Residue replacements in a nanobody against a bacterial cupin type-2 domain-containing protein

The target was a cupin type-2 domain-containing protein from bacteria, and the binder was a nanobody; residues are numbered sequentially along each chain.

Target sequence: MKNLFDKKNIDWSKEISEILATGSNVRVERIVSTGQSSPKDFWYDQEEFEWVCVIQGEGIIDWADGARRTLKVGDWVLISPHEKHRVSSTTKEPPCIWLAFFWKE

Starting nanobody, the first reference: QVQLVESGGGLVQAGGSLRLSCAASGSLSSFKLVGWYRQAPGKQRDFLAVIFRGGSTTYADSVKGRFTISRDNAKNTAYLQMNSLKVEDTAVYYCAADYLYGFDMAYWGQGTQVTVSS

Structure prediction before any mutation:
Amino acid sequence: MKNLFDKKNIDWSKEISEILATGSNVRVERIVSTGQSSPKDFWYDQEEFEWVCVIQGEGIIDWADGARRTLKVGDWVLISPHEKHRVSSTTKEPPCIWLAFFWKE
Amino acid sequence: QVQLVESGGGLVQAGGSLRLSCAASGSLSSFKLVGWYRQAPGKQRDFLAVIFRGGSTTYADSVKGRFTISRDNAKNTAYLQMNSLKVEDTAVYYCAADYLYGFDMAYWGQGTQVTVSS
Repeated sequence: MKNLFDKKNIDWSKEISEILATGSNVRVERIVSTGQSSPKDFWYDQEEFEWVCVIQGEGIIDWADGARRTLKVGDWVLISPHEKHRVSSTTKEPPCIWLAFFWKE
Repeated sequence: QVQLVESGGGLVQAGGSLRLSCAASGSLSSFKLVGWYRQAPGKQRDFLAVIFRGGSTTYADSVKGRFTISRDNAKNTAYLQMNSLKVEDTAVYYCAADYLYGFDMAYWGQGTQVTVSS
């Protein structure tokens, strides 16, 4: 039985991403952060839609327009293509676990 | 596995230009992002520029307007054009890349030294 809360594949020195499923235009990732965040001035500008949920811990997403969302367990956001964003904070104890869906139309 | 090798570093006078190259041993086009970073002695590694597979770019404020990131997927090479160089740009420059949109880059080059003299 596979479980999103599985404590395997935790690295306290770096973020670990695991692909859970893929399709022609979609992928599903489980991402475990242990306090990591985007470097200063770094902004994602991606081709894909991203639906992302926090299932453990907390994470903070900033948008280039100044918007900011603190995601607690069960919170989610939809990020549209080319919507510039970054992760400014993740919890270390407990590790922040993200479930993310990336797709293109 | 994939190796990244930087070249093009060296000594240059302030106000000058350099172009750094980052050769990938595998397919560069497979990476979701390719970036450039630098580390001056006694300082933390700083983000400079990133190019995404779709062509979008983002720059650190400290280099915006002076540095340009690009890539040539046919040559499996990414570039950093550095203009109007300043003494404070002296650092080891690193190429980095990743197949995923994580905050940590999965692949790093060994670095190339850039020294800017007054």

No structure or effect described here was measured: a model predicted each complex, and each variant was judged by how its computed interface compared with that of the reference.

The first variant carried F52Y, in CDR2, and was predicted to be strongly deleterious. In the reference, F52 packed against Y44 and D45 of the target. The new tyrosine could not be placed with confidence, so its own contacts are unknown. The added hydroxyl makes the ring more polar, which may suit this packing position less well. The reference was unchanged.

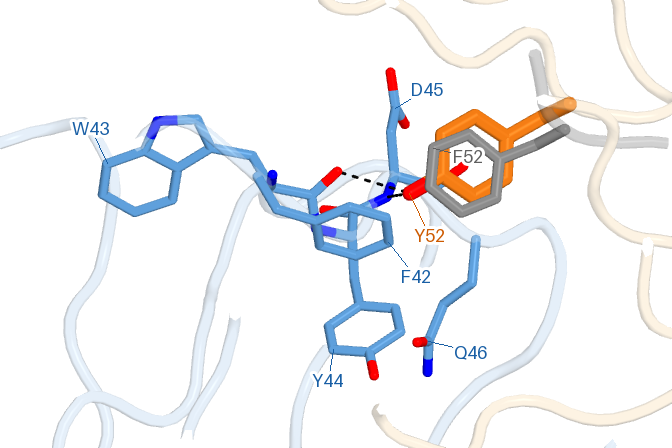
Close-up of F52Y, with the old side chain in gray, the new one in orange and target residues F42, W43, Y44, D45 and Q46 in blue. These views use one predicted model apiece and draw its polar contacts as dashes; the text goes by what most predictions agree on, which may be fewer bonds.

G54R, also in CDR2, was tested next, and its predicted effect was deleterious. The backbone of G54 had hydrogen-bonded to target E47. An arginine might have been expected to pair with that acid, but the model gave no reliable position for it. One plausible reason is size: glycine has no side chain, and a long one may not be accommodated here. The starting design remained the reference.

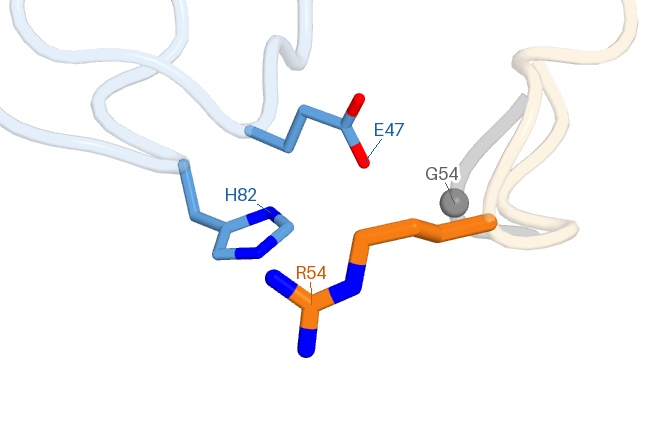
Close-up of G54R with target residues E47 and H82.

The next variant joined G54E + Y101R, in CDR2 and CDR3. The pair was predicted to be deleterious. Besides the backbone bond from G54 to E47, the reference had Y101 packed on target Y44, Q46, E48 and F102, hydrogen-bonded to E48, and bonded through its backbone to Y44. Neither new side chain was placed reliably. Glutamate at 54 would bring negative charge towards E47, a likely source of repulsion, but the two replacements cannot be judged separately. The reference stood.

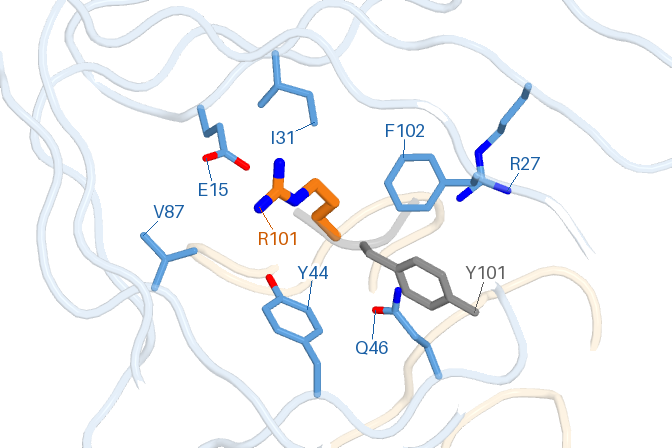
Close-up of Y101R with target residues E15, R27, I31, Y44, Q46, V87 and F102.

G54R + S56Q placed two longer side chains in CDR2, and a strongly deleterious effect was predicted. S56 had packed on target D45 and hydrogen-bonded to it. The modelled positions of both new residues were too uncertain to interpret. G54R alone had been predicted to do less harm, so S56Q probably added to the loss, perhaps through its greater bulk. The reference was retained.

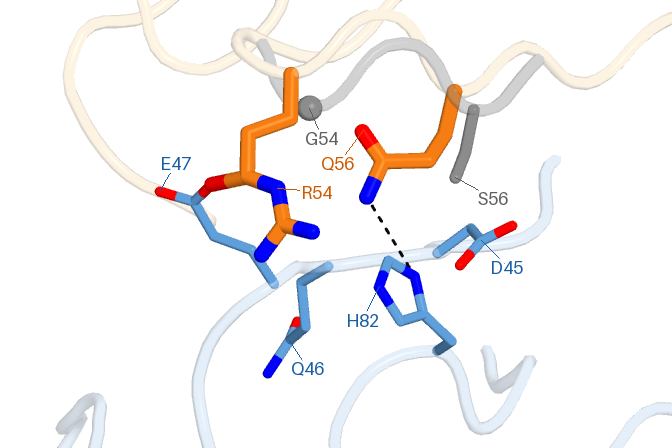
Close-up of S56Q and G54R with target residues D45, Q46, E47 and H82.

L100R + G102R changed two positions in CDR3, and the variant was predicted to be beneficial. L100 had packed on target I19 and E29. R100 kept both contacts and added packing on S17, with hydrogen bonds to that residue and to its backbone. G102 had offered a backbone bond to Y44; R102 lost it and lay only lightly against E15, S17 and Y44. Nearby, F103 moved off E15 and V87 towards S38, P39 and F42. Positive charge near the acids E15 and E29 may have helped, though the two arginines were not separated. This variant became the reference.

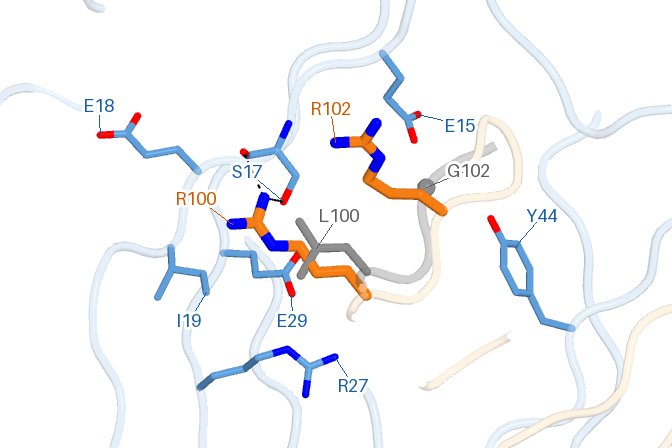
Close-up of L100R and G102R with target residues E15, S17, E18, I19, R27, E29 and Y44.

F103L, in CDR3, was then made on that reference, and it too was predicted to be beneficial. F103 had packed on target Q36, S37, S38, P39, F42 and Y44, with a backbone bond to Y44. L103 packed instead on E15, Q36, S37, Y44 and V87, and its backbone bonded to E15. The neighbouring R102 gained packing on S17 and a backbone bond to Y44. A smaller, still apolar side chain may simply fit this site better. The variant with L103 was carried forward as the reference.

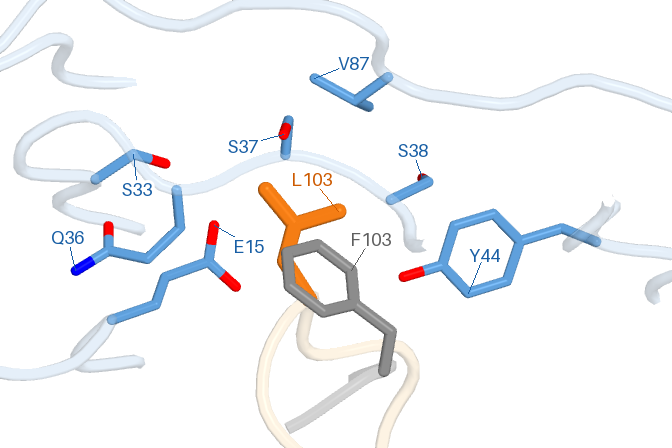
Close-up of F103L with target residues E15, S33, Q36, S37, S38, Y44 and V87.

K32G + F52V altered CDR1 and CDR2 together, with a strongly deleterious predicted effect. K32 had formed a salt bridge with target E48 and packed on it, despite lying near the like-charged R27. F52 had packed on Y44 and D45. The model did not settle on a position for either new residue. Both replacements remove side-chain bulk, and glycine also removes the charge that paired with E48; which mattered more cannot be told. The reference did not change.

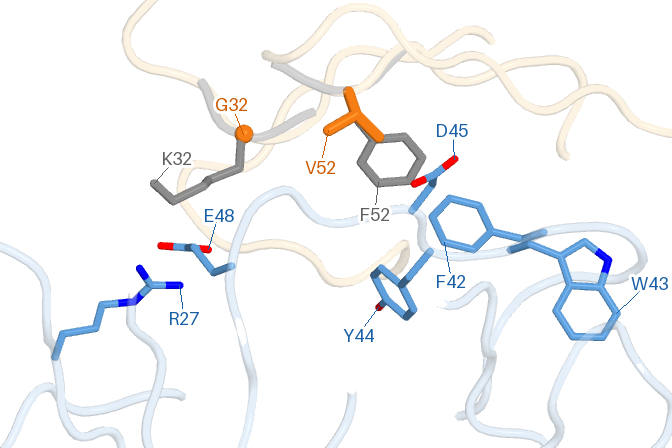
Close-up of F52V and K32G, with the variant laid onto the earlier design's pose, showing target residues R27, F42, W43, Y44, D45 and E48.

Y101D, in CDR3, was predicted to be strongly deleterious. The tyrosine's packing on target Q46, E48 and F102 disappeared, as did its hydrogen bonds to Y44 and E48. D101 packed only on Y44 and sat close to E48, where two negative charges would be expected to repel. R100 also lost its packing on S17 and E29, and A60 its packing on D41, while L103 gained a backbone bond to Y44. The design with Y101 remained the reference.

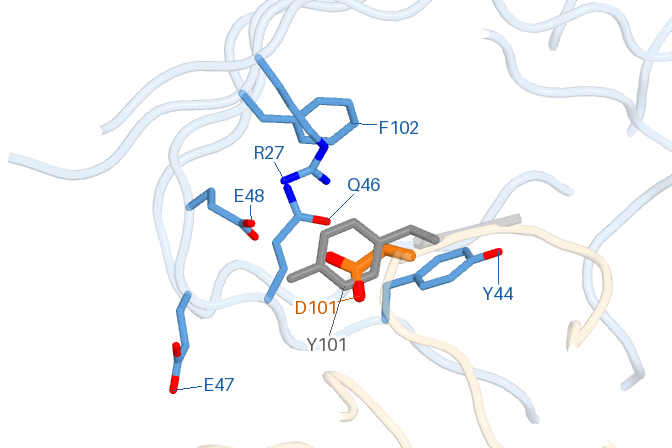
Close-up of Y101D with target residues R27, Y44, Q46, E47, E48 and F102.

S56F exchanged a small polar residue of CDR2 for a large aromatic one, and the prediction was strongly deleterious. S56 had packed on target D45 and hydrogen-bonded to it. No dependable position was obtained for F56. Its bulk is the likeliest difficulty, in keeping with the result for the pair that included S56Q. The reference was kept.

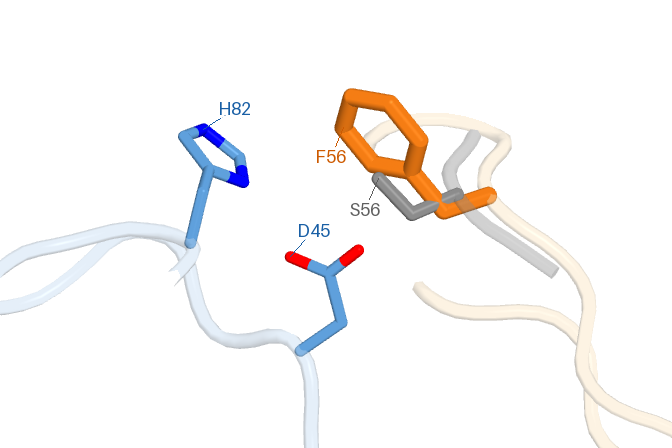
Close-up of S56F with target residues D45 and H82.

F31L + T58N + A106G spanned CDR1, CDR2 and CDR3, and the combination was predicted to be beneficial. Positions 31 and 106 had no steady contact with the target before or after. T58 and N58 made the same contacts, packing on W43 and hydrogen-bonding to its backbone. Elsewhere, the binder's R53 gained a salt bridge with target E47, and A60 lost its packing on D41. The new salt bridge may have contributed, but the contacts do not show which replacement was responsible. This variant became the reference.

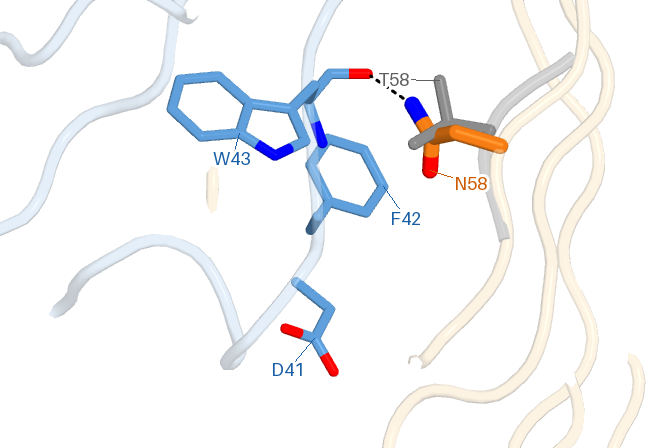
Close-up of T58N with target residues D41, F42 and W43.

G54L + R100V + Y101W combined one CDR2 replacement with two in CDR3, and was predicted to be strongly deleterious. L54 packed on target E47 but lost the backbone bond to it. V100 gave up the hydrogen bonds to S17 and kept only a faint contact with E29. W101 still packed on Y44, Q46 and F102 and bonded to E48, yet lost its backbone bond to Y44. The loss of arginine's charge and hydrogen bonds offers one explanation, although the three effects are mixed. The reference was unaltered.

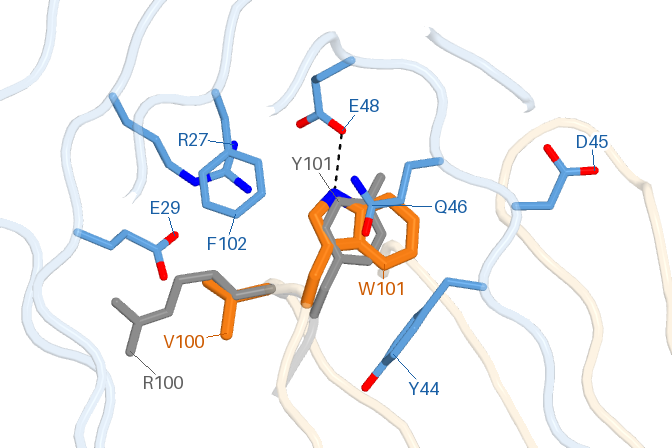
Close-up of Y101W and R100V with target residues R27, E29, Y44, D45, Q46, E48 and F102.

N58Y + Y101F + D104P was likewise predicted to be strongly deleterious. N58 had bonded to the backbone of target W43, Y101 had held Y44 and E48, and D104 had made only light contact with S13, K14, E15 and Q36. All three new residues were left without a dependable placement. Phenylalanine lacks the hydroxyl that would let it hydrogen-bond to E48, which may be part of the cause, but the shares cannot be divided. The reference remained in place.

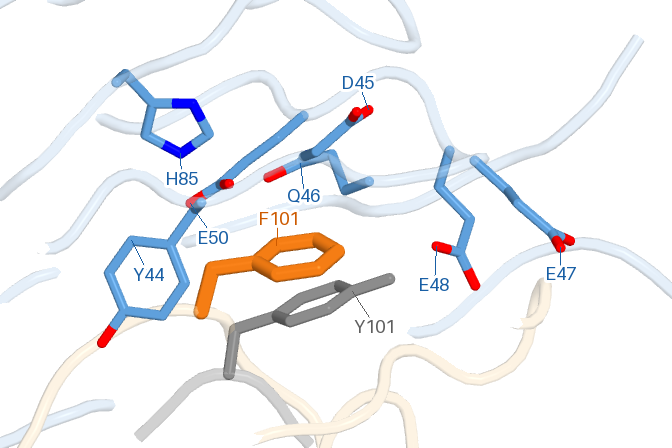
Close-up of Y101F with target residues Y44, D45, Q46, E47, E48, E50 and H85.

V50F + L103R, in CDR2 and CDR3, gave a variant whose predicted effect was strongly deleterious. V50 had packed on target F42, and L103 on E15, Q36, S37, Y44 and V87. Where the new side chains would lie was unclear. Arginine would put charge where an apolar residue had packed, a probable penalty, but V50F may also have contributed. The reference persisted.

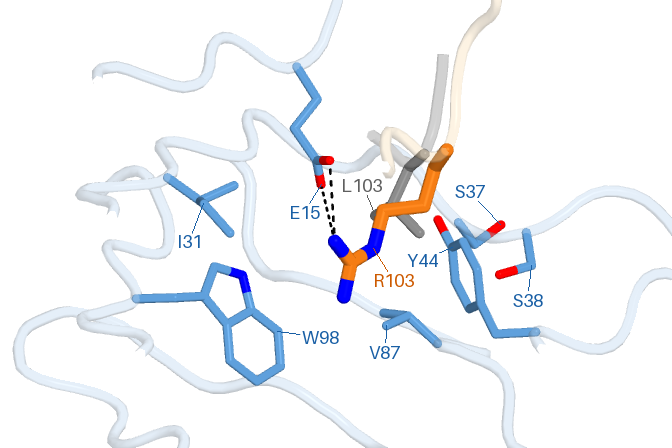
Close-up of L103R with target residues E15, I31, S37, S38, Y44, V87 and W98.

F52A cut the CDR2 phenylalanine back to a methyl group, and was predicted to be strongly deleterious. In this reference F52 packed on target W43, Y44 and D45. A52 was not placed with confidence, but alanine is too small to replace that packing surface. F52 stayed in the reference.

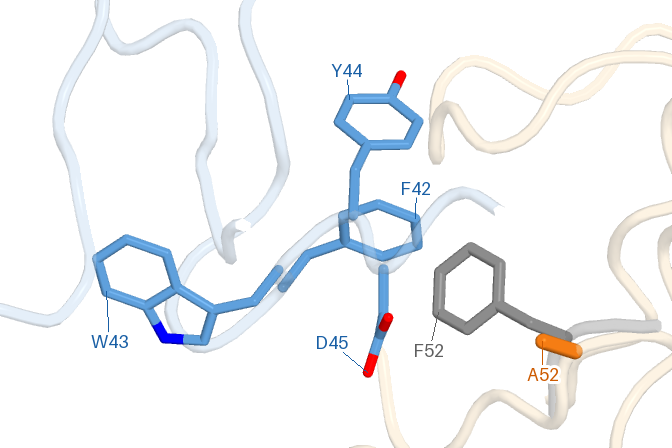
Close-up of F52A, with the variant laid onto the earlier design's pose, showing target residues F42, W43, Y44 and D45.

L33I + G54S + L103W touched all three CDRs, and a strongly deleterious effect was predicted. I33 kept the packing of L33 on target F42. S54 only grazed E47 and H82, without the glycine's backbone bond. W103 left E15 and V87 for S38, P39 and F42, and Y101 exchanged its bonds to Y44 and E48 for one to the backbone of E47. The large tryptophan may have displaced this part of CDR3, though G54S could also have done harm. The reference was maintained.

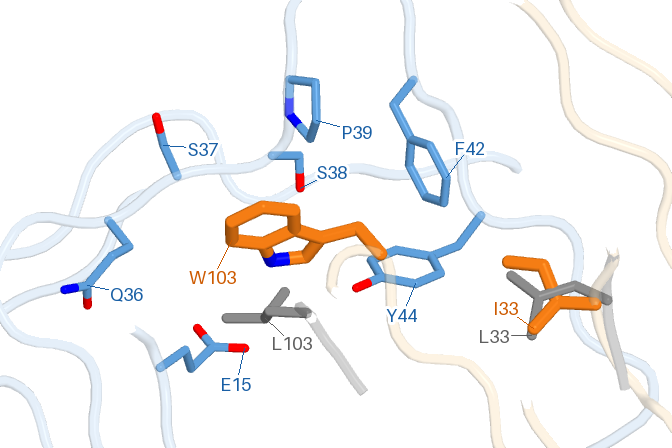
Close-up of L103W and L33I, with the old binder laid onto the new pose, showing target residues E15, Q36, S37, S38, P39, F42 and Y44.

N58D, a single replacement in CDR2, was predicted to be strongly deleterious. N58 had packed on target W43 and hydrogen-bonded to its backbone. D58 had no reliable modelled position. It is close to asparagine in size but negatively charged, and the nearby target acid D41 makes repulsion a reasonable inference. Asparagine was kept in the reference.

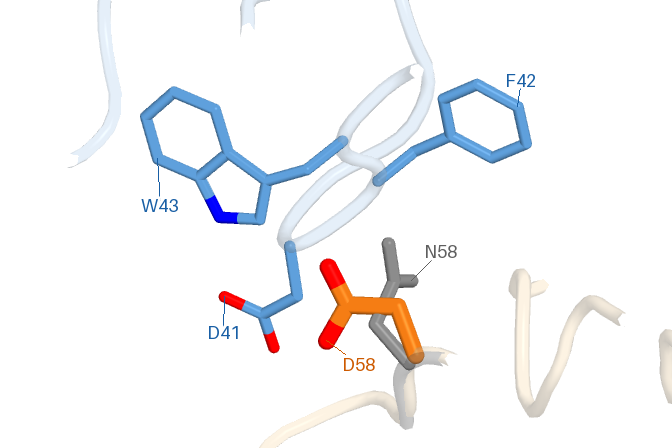
Close-up of N58D with target residues D41, F42 and W43.

K32R + F52W + R100K replaced three contact residues with chemically similar ones, yet was predicted to be strongly deleterious. R32 stayed near target R27 but lost the salt bridge to E48. W52 moved its packing from W43 to F42 and Q46, while keeping Y44 and D45. K100 had no steady contact, so the bonds to S17 were gone. Similar charge or aromaticity evidently did not preserve the contacts, perhaps because size and shape differ; no one replacement can be singled out. The reference held.

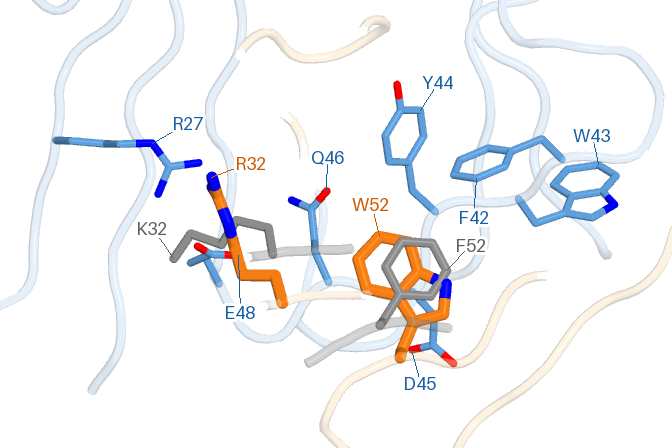
Close-up of F52W and K32R with target residues R27, F42, W43, Y44, D45, Q46 and E48.

S56G removed the serine side chain from CDR2 and was predicted to be neutral. G56 made only slight contact with target D45, the serine's hydrogen bond was lost, and so was the backbone bond from G54 to E47. The contacts alone do not explain why these losses cost so little, but they suggest that neither bond is decisive. With no gain, the reference was left as it was.

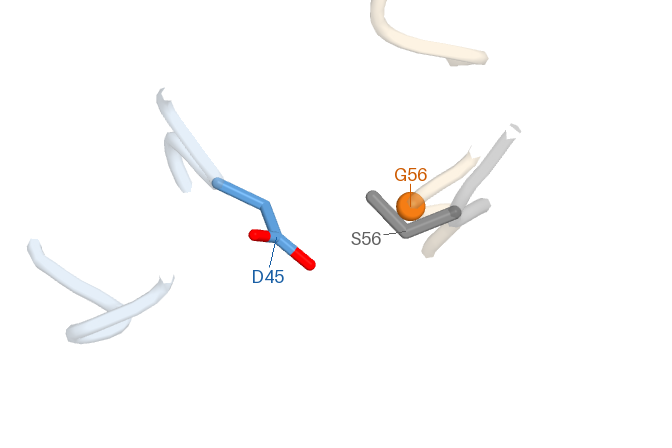
Close-up of S56G with target residue D45.

The best design overall was therefore the reference carrying L100R, G102R, F103L, F31L, T58N and A106G, which was predicted to be far better than the starting nanobody.

Final nanobody: QVQLVESGGGLVQAGGSLRLSCAASGSLSSLKLVGWYRQAPGKQRDFLAVIFRGGSTNYADSVKGRFTISRDNAKNTAYLQMNSLKVEDTAVYYCAADYRYRLDMGYWGQGTQVTVSS

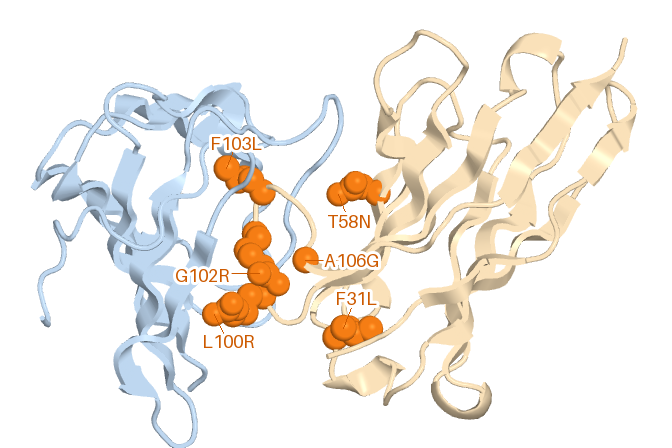
The whole final complex, with the target in pale blue, the binder in pale orange and the side chains that differ from the start as orange spheres.

Taken together, the predictions favor a nanobody that lays CDR2 along target residues W43 to E47 and CDR3 across S17, E29, Y44, E48 and V87. Position 52 calls for phenylalanine: tyrosine and alanine each failed alone, and valine and tryptophan failed in combinations. Position 101 favors tyrosine, which both packs and hydrogen-bonds; aspartate failed alone, and arginine, tryptophan and phenylalanine failed alongside other replacements. Position 54 is best left as glycine, since arginine failed alone and glutamate, leucine and serine failed in company. Position 56 should stay small: serine and glycine were equivalent, while phenylalanine was harmful.

Position 58 suits a neutral polar side chain such as asparagine or threonine, not aspartate. Position 103 favors leucine over phenylalanine, with arginine and tryptophan doubtful because they were tested only in combinations. Arginine at 100 and 102 is supported as a pair, and lysine at 32 by its salt bridge with E48, but none of these was isolated. The general cautions are to avoid added negative charge beside the target's acids, and bulk where the CDR2 loop is small.